# Designing a nanobody against a bacterial MoaD family protein

Target sequence: MLIKYFADVRQLSGCEDQPWTKAAPTLRELLEGLGAQHGAGFRERVFSGQELSPTIIILVNGHHVAHLQGLQTKLGPEDTVAIFPMVAGG

Starting nanobody, numbered sequentially along the chain: QVQLQESGGGLVQPGGSLRLSCAASGRLSSVYLGSWFRQAPGKEREFVAVAGPGGDAAFYADSVQGRFTVSRDDAKNTVYLQMNSLKPEDTAVYYCAIYNRVGPYDWYKYWGQGTQVTVSA

A model of the two together, with the target as the first chain:
């Protein structure tokens, strides 16, 4: 699958686009894997406790995960996941 | 509460350009996503493009990357899709979709009625 990062999330990932070939059956598992790779700063940006941070927007194939299954959203190898902040600079 | 009206569709030759507009009636929050989907005959609706808050975060389907540009004019509550280098395979009904944030984890999704784009010689 392909991960796309924007704004300050891109700074924490160190890249704009990232292929992900490791097992990630759900969005939670994907984000945990990305946090392990990119470090605690990334993890703390994306998670608030056990939930998605309320200041992070995630789209799966252009669909906002709030209209899917949130962190339980199932992912496949052909999916594209976009991660960006709720506001640009504010 | 929020209603969307698409315009700008039509018939165009291959290689041509069209600009779609999506005007929102009602009040959008300061944080919303403006997006475009399309549906060709006999196919499922597919993602085309999305403009995030502030207009700096734009994301495109691979099939339109480099040819289409999504943008927003927040003063007019309007989302745009500039479509260049159009191909017959771009023929579809194009739908505007807006995700409007109404709470920390709560987003309402609104759809327009669609506008037909036909690309043929």
């Amino acid at each position: 699958m392909l991960i796309k990062y924007f704004a300050d999330v891109r700074q924490l990932s160190g890249c704009e686009d990232q292929p992900w070939t490791k097992a990630a059956p759900t969005l939670r598992e994907l984000l945990e894997g990305l946090g392990a790779q990119h470090g605690a700063g990334f993890r703390e940006r994306v998670f608030s406790g056990q939930e998605l941070s309320p200041t992070i927007i995630i789209l799966v194939n252009g669909h906002h995960v709030a209209h899917l299954q949130g962190l339980q959203t199932k992912l496949g190898p052909e999916d594209t996941v976009a991660i960006f902040p709720m506001v640009a600079g504010g | 509460q929020v209603q969307l009206q698409e315009s700008g569709g039509g018939l165009v030759q291959p290689g041509g350009s069209l600009r779609l507009s999506c005007a929102a009636s009602g009040r959008l929050s300061s944080v919303y996503l403006g997006s475009w989907f399309r549906q060709a005959p006999g196919k499922e609706r597919e993602f085309v493009a999305v403009a995030g808050p502030g207009g700096d975060a734009a994301f495109y389907a691979d099939s339109v990357q480099g040819r289409f540009t999504v943008s927003r004019d927040d003063a007019k509550n309007t989302v745009y899709l500039q479509m260049n280098s159009l191909k017959p395979e771009d023929t579809a009904v194009y739908y505007c979709a807006i995700y409007n944030r109404v709470g920390p984890y709560d987003w309402y999704k609104y759809w327009g009625q669609g506008t037909q784009v036909t690309v043929s010689a």

All structures and binding effects described here are computed predictions, not laboratory measurements.

## Y105H and K109D

Problem: The starting nanobody is the first template, the design to beat. How does it fare with Y105H and K109D in CDR3?

Solution: The candidate ranks worse. His105 still rests on target Pro54 but loses tyrosine's hydrogen bond to the target's Leu52 backbone. Asp109 stays against target His67, while binder Tyr99 loses its bond to the target's His64 backbone. Either substitution could be responsible.

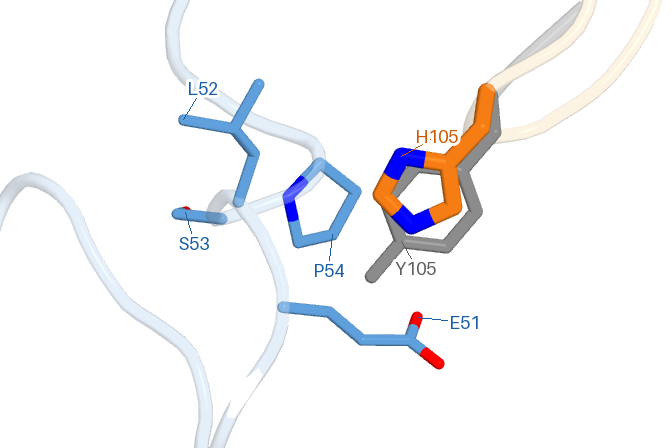
Y105H beside target Leu52 and Pro54, with the old side chain gray, the new one orange and target residues blue. Each close-up shows one of several predicted models, with close polar atoms joined by dashes; the discussion ignores those that don't recur across predictions.

## Y108T and K109E

Problem: What do Y108T and K109E, neighbors in CDR3, achieve together?

Solution: The modelled interface improves, and this candidate becomes the template. Thr108, like the tyrosine, only grazes target His67. Glu109 keeps lysine's packing on that histidine and adds a backbone hydrogen bond, while binder Tyr99 gains packing and a hydrogen bond with target His63.

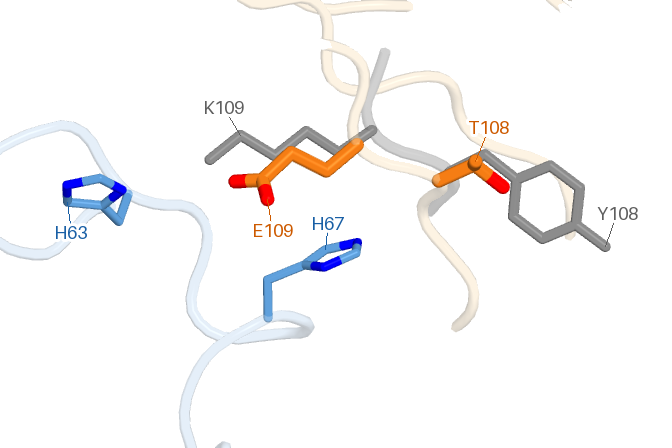
Y108T and K109E with target His63 and His67.

## R101P and Y105R

Problem: How does CDR3 respond to R101P with Y105R?

Solution: Predicted affinity falls sharply. Pro101 gives up arginine's contact with target Met86. Arg105 keeps the bond to target Leu52 but not the packing on Pro54, and binder Tyr99 leaves target His63. Several losses coincide, so the blame cannot be divided.

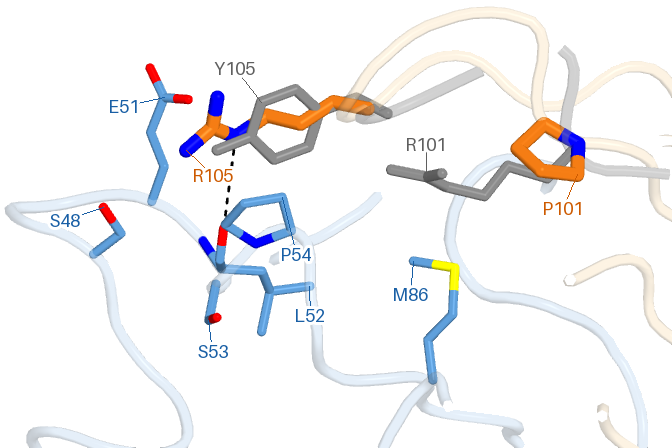
R101P and Y105R with target Leu52, Pro54 and Met86.

## V50W

Problem: What happens when V50W enlarges a CDR2 side chain?

Solution: The candidate ranks far worse. Trp50 retains valine's contact with target Leu59 and even adds packing and a hydrogen bond at Gly62, but binder Trp107 loses target Ala66. The bulky ring may crowd a space that suits valine.

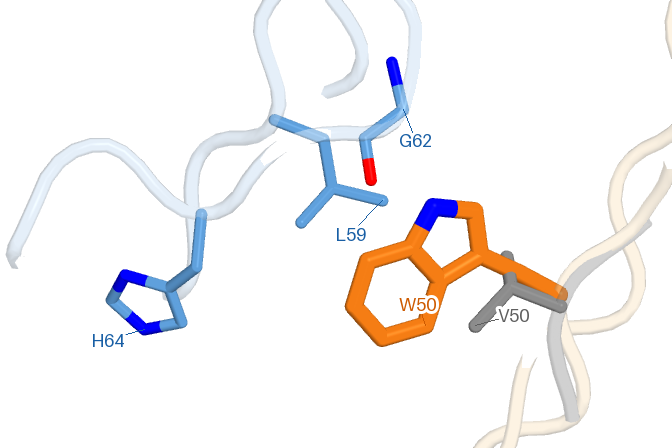
V50W with target Leu59, Gly62 and His64.

## Y105G

Problem: What is the effect of Y105G, which removes a CDR3 side chain?

Solution: The modelled interface deteriorates markedly. Glycine only brushes target Pro54 and Ala66, and the bond to Leu52 disappears. Tyrosine probably earns its place by combining a ring that covers proline with a hydroxyl that can bond to backbone.

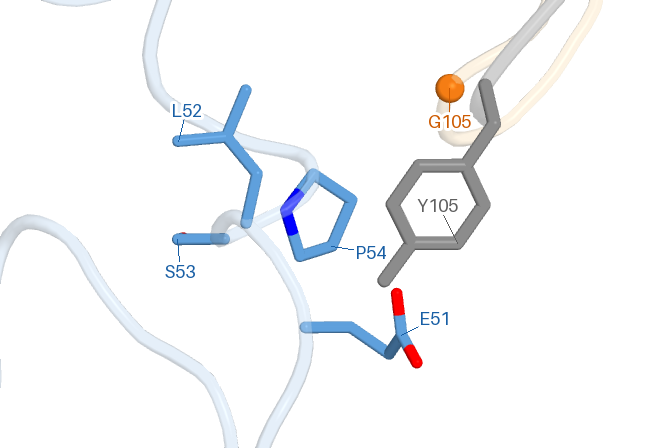
Y105G beside the target loop from Glu51 to Pro54.

## R101P

Problem: How does R101P fare alone?

Solution: It is predicted to be severely damaging. Proline hardly reaches target Met86, where arginine packed, and binder Tyr99 stops packing on target His63. Proline lacks arginine's long, greasy stem and may also constrain CDR3 awkwardly.

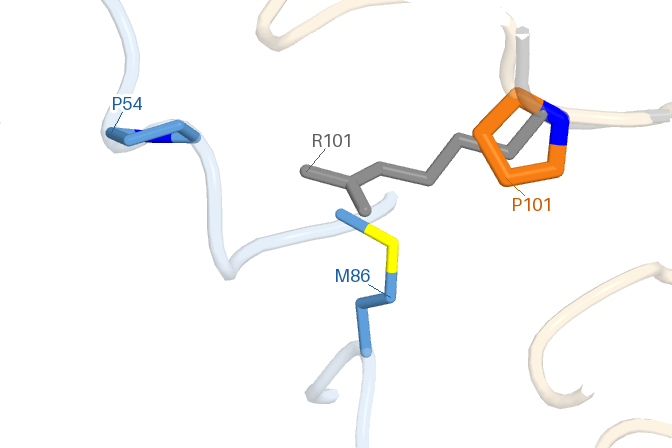
R101P with target Pro54 and Met86.

## E109K

Problem: What follows when E109K restores the original lysine?

Solution: The reversal is predicted to be tolerated, and the template keeps Glu109. Lysine still packs on target His67, though the backbone bond there goes, as do binder Tyr99's bond to target His63 and binder Phe37's contact with target Gly62. Charge seems unimportant here. This hints that Y108T supplied much of the earlier gain, although its contacts do not show how.

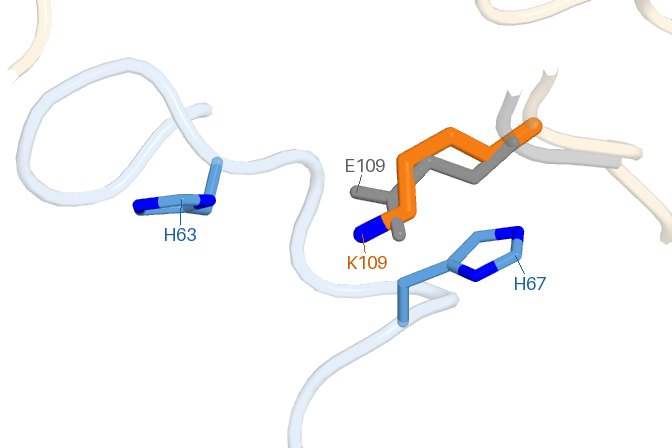
E109K with target His63 and His67.

## G54R and P104S

Problem: What comes of combining G54R in CDR2 with P104S in CDR3?

Solution: This candidate is expected to be a much weaker binder. Arg54 loses glycine's faint touch on target Val87, while Ser104, like proline, just skims target Pro54. The nanobody shifts, pulling its framework residues Phe37 and Phe47 off target Asn61, Gly62 and His63. Glycine and proline both influence loop shape, so either replacement might cause the movement.

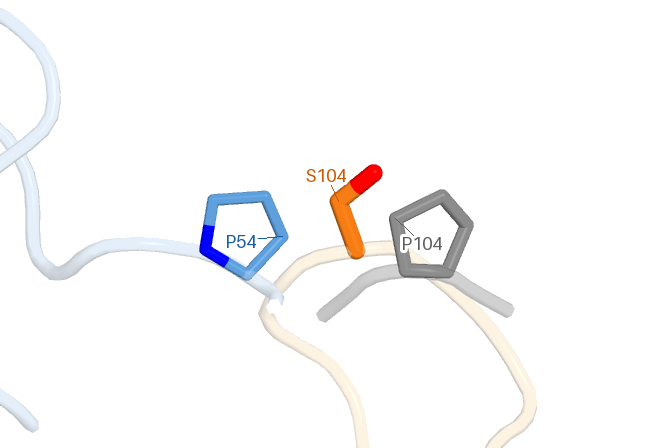
P104S beside target Pro54.

## V31W and Y105W

Problem: How do two tryptophans, V31W in CDR1 and Y105W in CDR3, compare with the template?

Solution: They rank far worse. Trp31 extends valine's contact with target Met86 to the target's Ile57 and Val87. Trp105 covers target Pro54 but makes no bond to Leu52, and binder Tyr99 loses its bond to target His63. The extra packing does not rescue the pair.

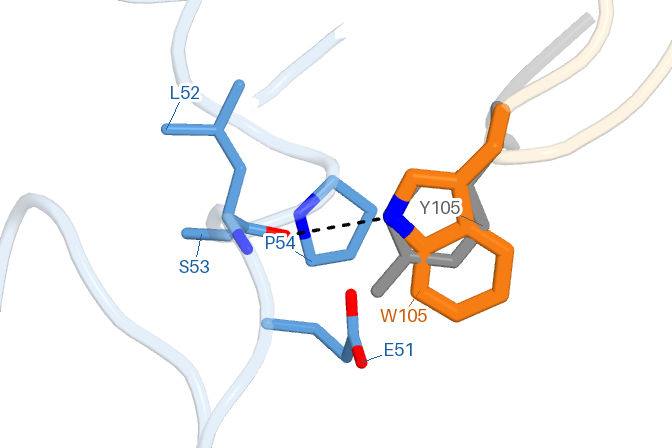
Y105W beside target Leu52 and Pro54.

## F59H

Problem: What does the CDR2 substitution F59H do?

Solution: Predicted affinity drops steeply. Phenylalanine lay on target Lys4 and Ala82, whereas histidine sits against Phe6, Phe84 and Pro85 in a shifted pose. Binder Phe37 and Phe47 again lose the target's Asn61 to His63 loop. A smaller, more polar ring seems a poor anchor on these strands.

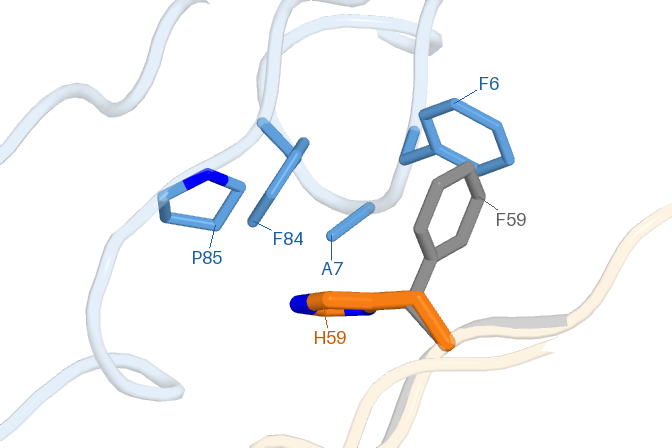
F59H with target Phe6, Ala7, Phe84 and Pro85, the old binder overlaid on the new pose.

## P53G and R101P

Problem: What results from P53G in CDR2 together with R101P?

Solution: The modelled interface deteriorates greatly. Gly53 trades proline's packing on target Val87 for glancing contacts, and Pro101 loses target Met86. The pose moves, separating binder Trp107 from target Ile57. Since R101P is damaging alone, the effect of P53G remains uncertain.

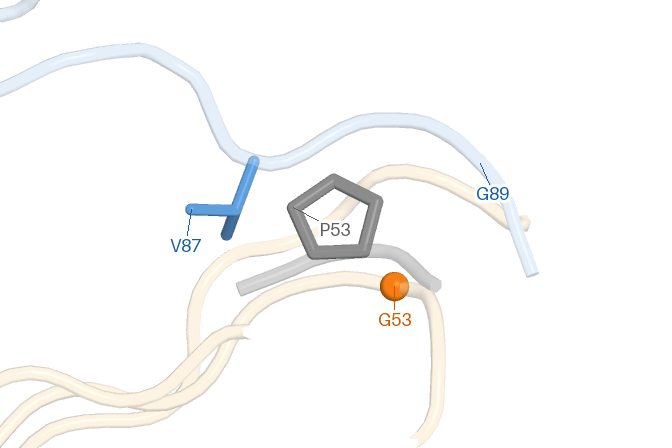
P53G with target Val87 and Gly89, the old binder overlaid on the new pose.

## A57I

Problem: How does the template respond to A57I in CDR2?

Solution: The substitution is predicted to be advantageous and joins the template. Alanine scarcely reached target Phe6, while isoleucine packs on both Phe6 and Phe84. Covering these aromatic rings with a hydrophobic side chain likely explains the gain, which comes despite binder Tyr99 losing its bond to target His63.

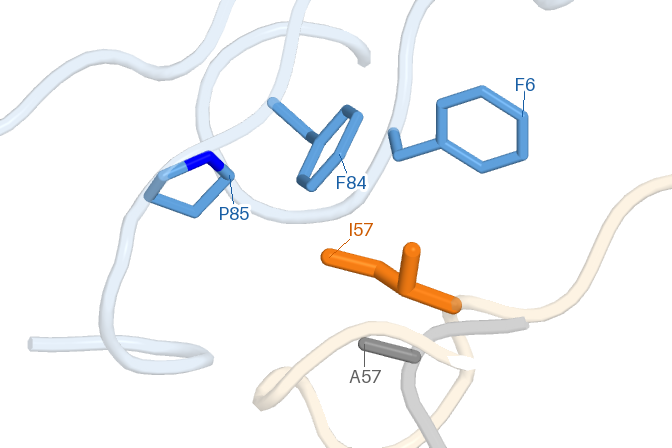
A57I with target Phe6, Phe84 and Pro85.

## I57V

Problem: What changes when I57V trims that side chain by one carbon?

Solution: Predicted affinity is about the same, so isoleucine stays. Valine still packs on target Phe6 and Phe84, suggesting that either branched hydrophobic residue is large enough.

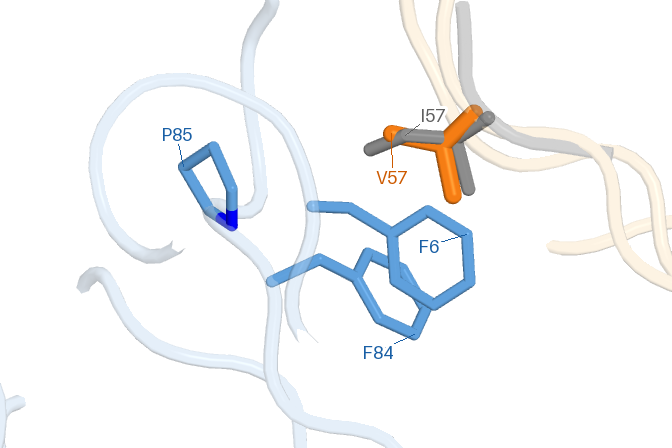
I57V with target Phe6, Phe84 and Pro85.

## E109T

Problem: How does E109T fare in CDR3?

Solution: It ranks worse. Threonine keeps the packing on target His67 and adds a hydrogen bond, but binder Tyr99 and Trp111 both stop packing on target His63. The longer glutamate and lysine may support the surrounding arrangement better.

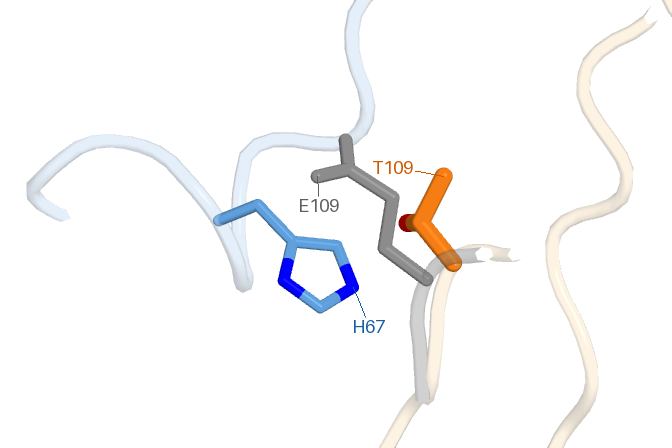
E109T beside target His67.

## I57S and N100S

Problem: What is the effect of two serines, I57S in CDR2 and N100S in CDR3?

Solution: The candidate is expected to be a weaker binder. Small, polar Ser57 retains little of isoleucine's contact with target Phe6 and Phe84. Binder position 100 has no consistent target contact before or after, so I57S is the likelier cause, though it is not tested alone.

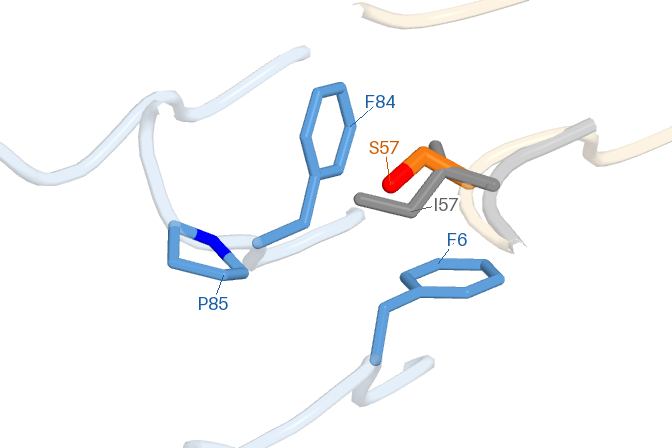
I57S with target Phe6, Phe84 and Pro85.

## R101K

Problem: What does R101K do in CDR3?

Solution: It is predicted to be tolerated, leaving the template unchanged. Lysine packs on target Met86 as arginine does, and binder Tyr99 regains its bond to target His63. A long, flexible, positively charged side chain of either kind appears sufficient.

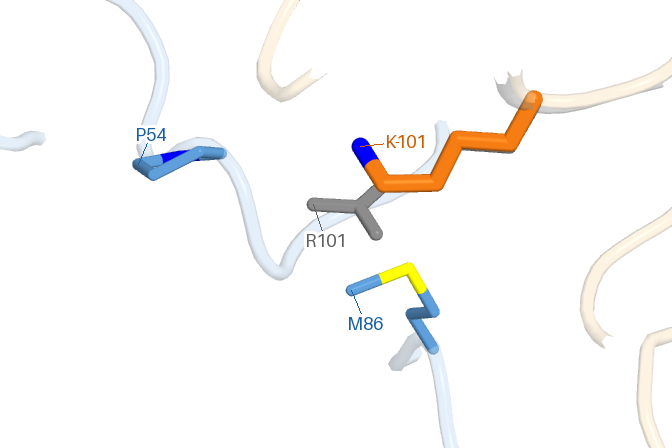
R101K with target Pro54 and Met86.

## F59W

Problem: What happens when F59W puts a larger ring in CDR2?

Solution: Predicted affinity rises, and the candidate becomes the template. Tryptophan keeps phenylalanine's current contacts with target Phe6, Leu59 and Ala82 and adds Lys4, Gly62 and Thr80. Binder Ile57 also reaches target Pro85. The broad ring probably covers these strands more completely.

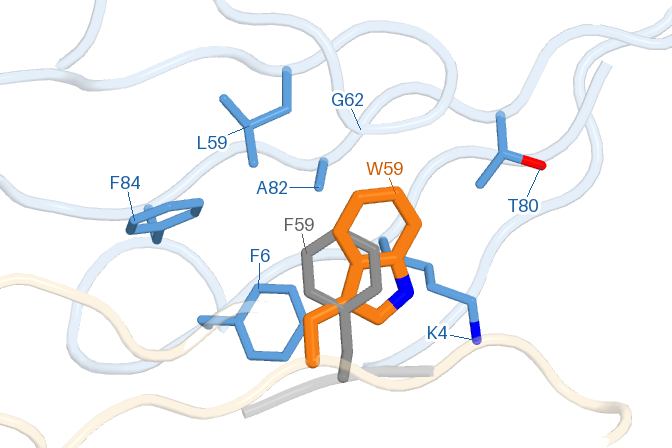
F59W with target Lys4, Phe6, Leu59, Gly62, Thr80, Ala82 and Phe84.

## What this target wants from a binder

The best design carries A57I, F59W, Y108T and K109E. It ranks far better than the start, and its interface is predicted with confidence.

Its sequence: QVQLQESGGGLVQPGGSLRLSCAASGRLSSVYLGSWFRQAPGKEREFVAVAGPGGDIAWYADSVQGRFTVSRDDAKNTVYLQMNSLKPEDTAVYYCAIYNRVGPYDWTEYWGQGTQVTVSA

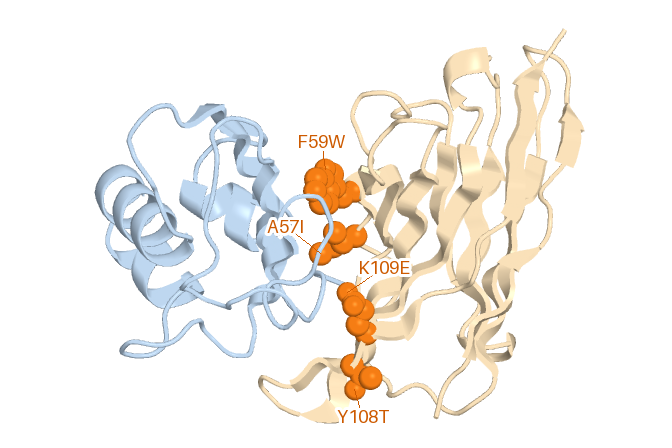
The final complex, with the target pale blue, the binder pale orange and side chains that differ from the start as orange spheres.

On the target's strands, the predictions favor hydrophobic coverage from CDR2: isoleucine or valine at binder position 57 against target Phe6 and Phe84, a large aromatic at 59, preferably tryptophan, and compact valine at 50.

In CDR3, they favor Tyr105 against target Leu52 and Pro54, arginine or lysine at 101 against target Met86, and Thr108 followed by glutamate or lysine beside target His67. Binder Phe37, Phe47, Tyr99 and Trp107 hold the target loop from Asn61 to His67, though none is tested by substitution.

The predictions argue against proline at binder position 101, tryptophan at 50, histidine at 59, threonine at 109 and glycine at 105. Every other replacement of Tyr105 also appears only in poorer candidates. Extra contacts alone are no guide, since several candidates gain them and still rank worse.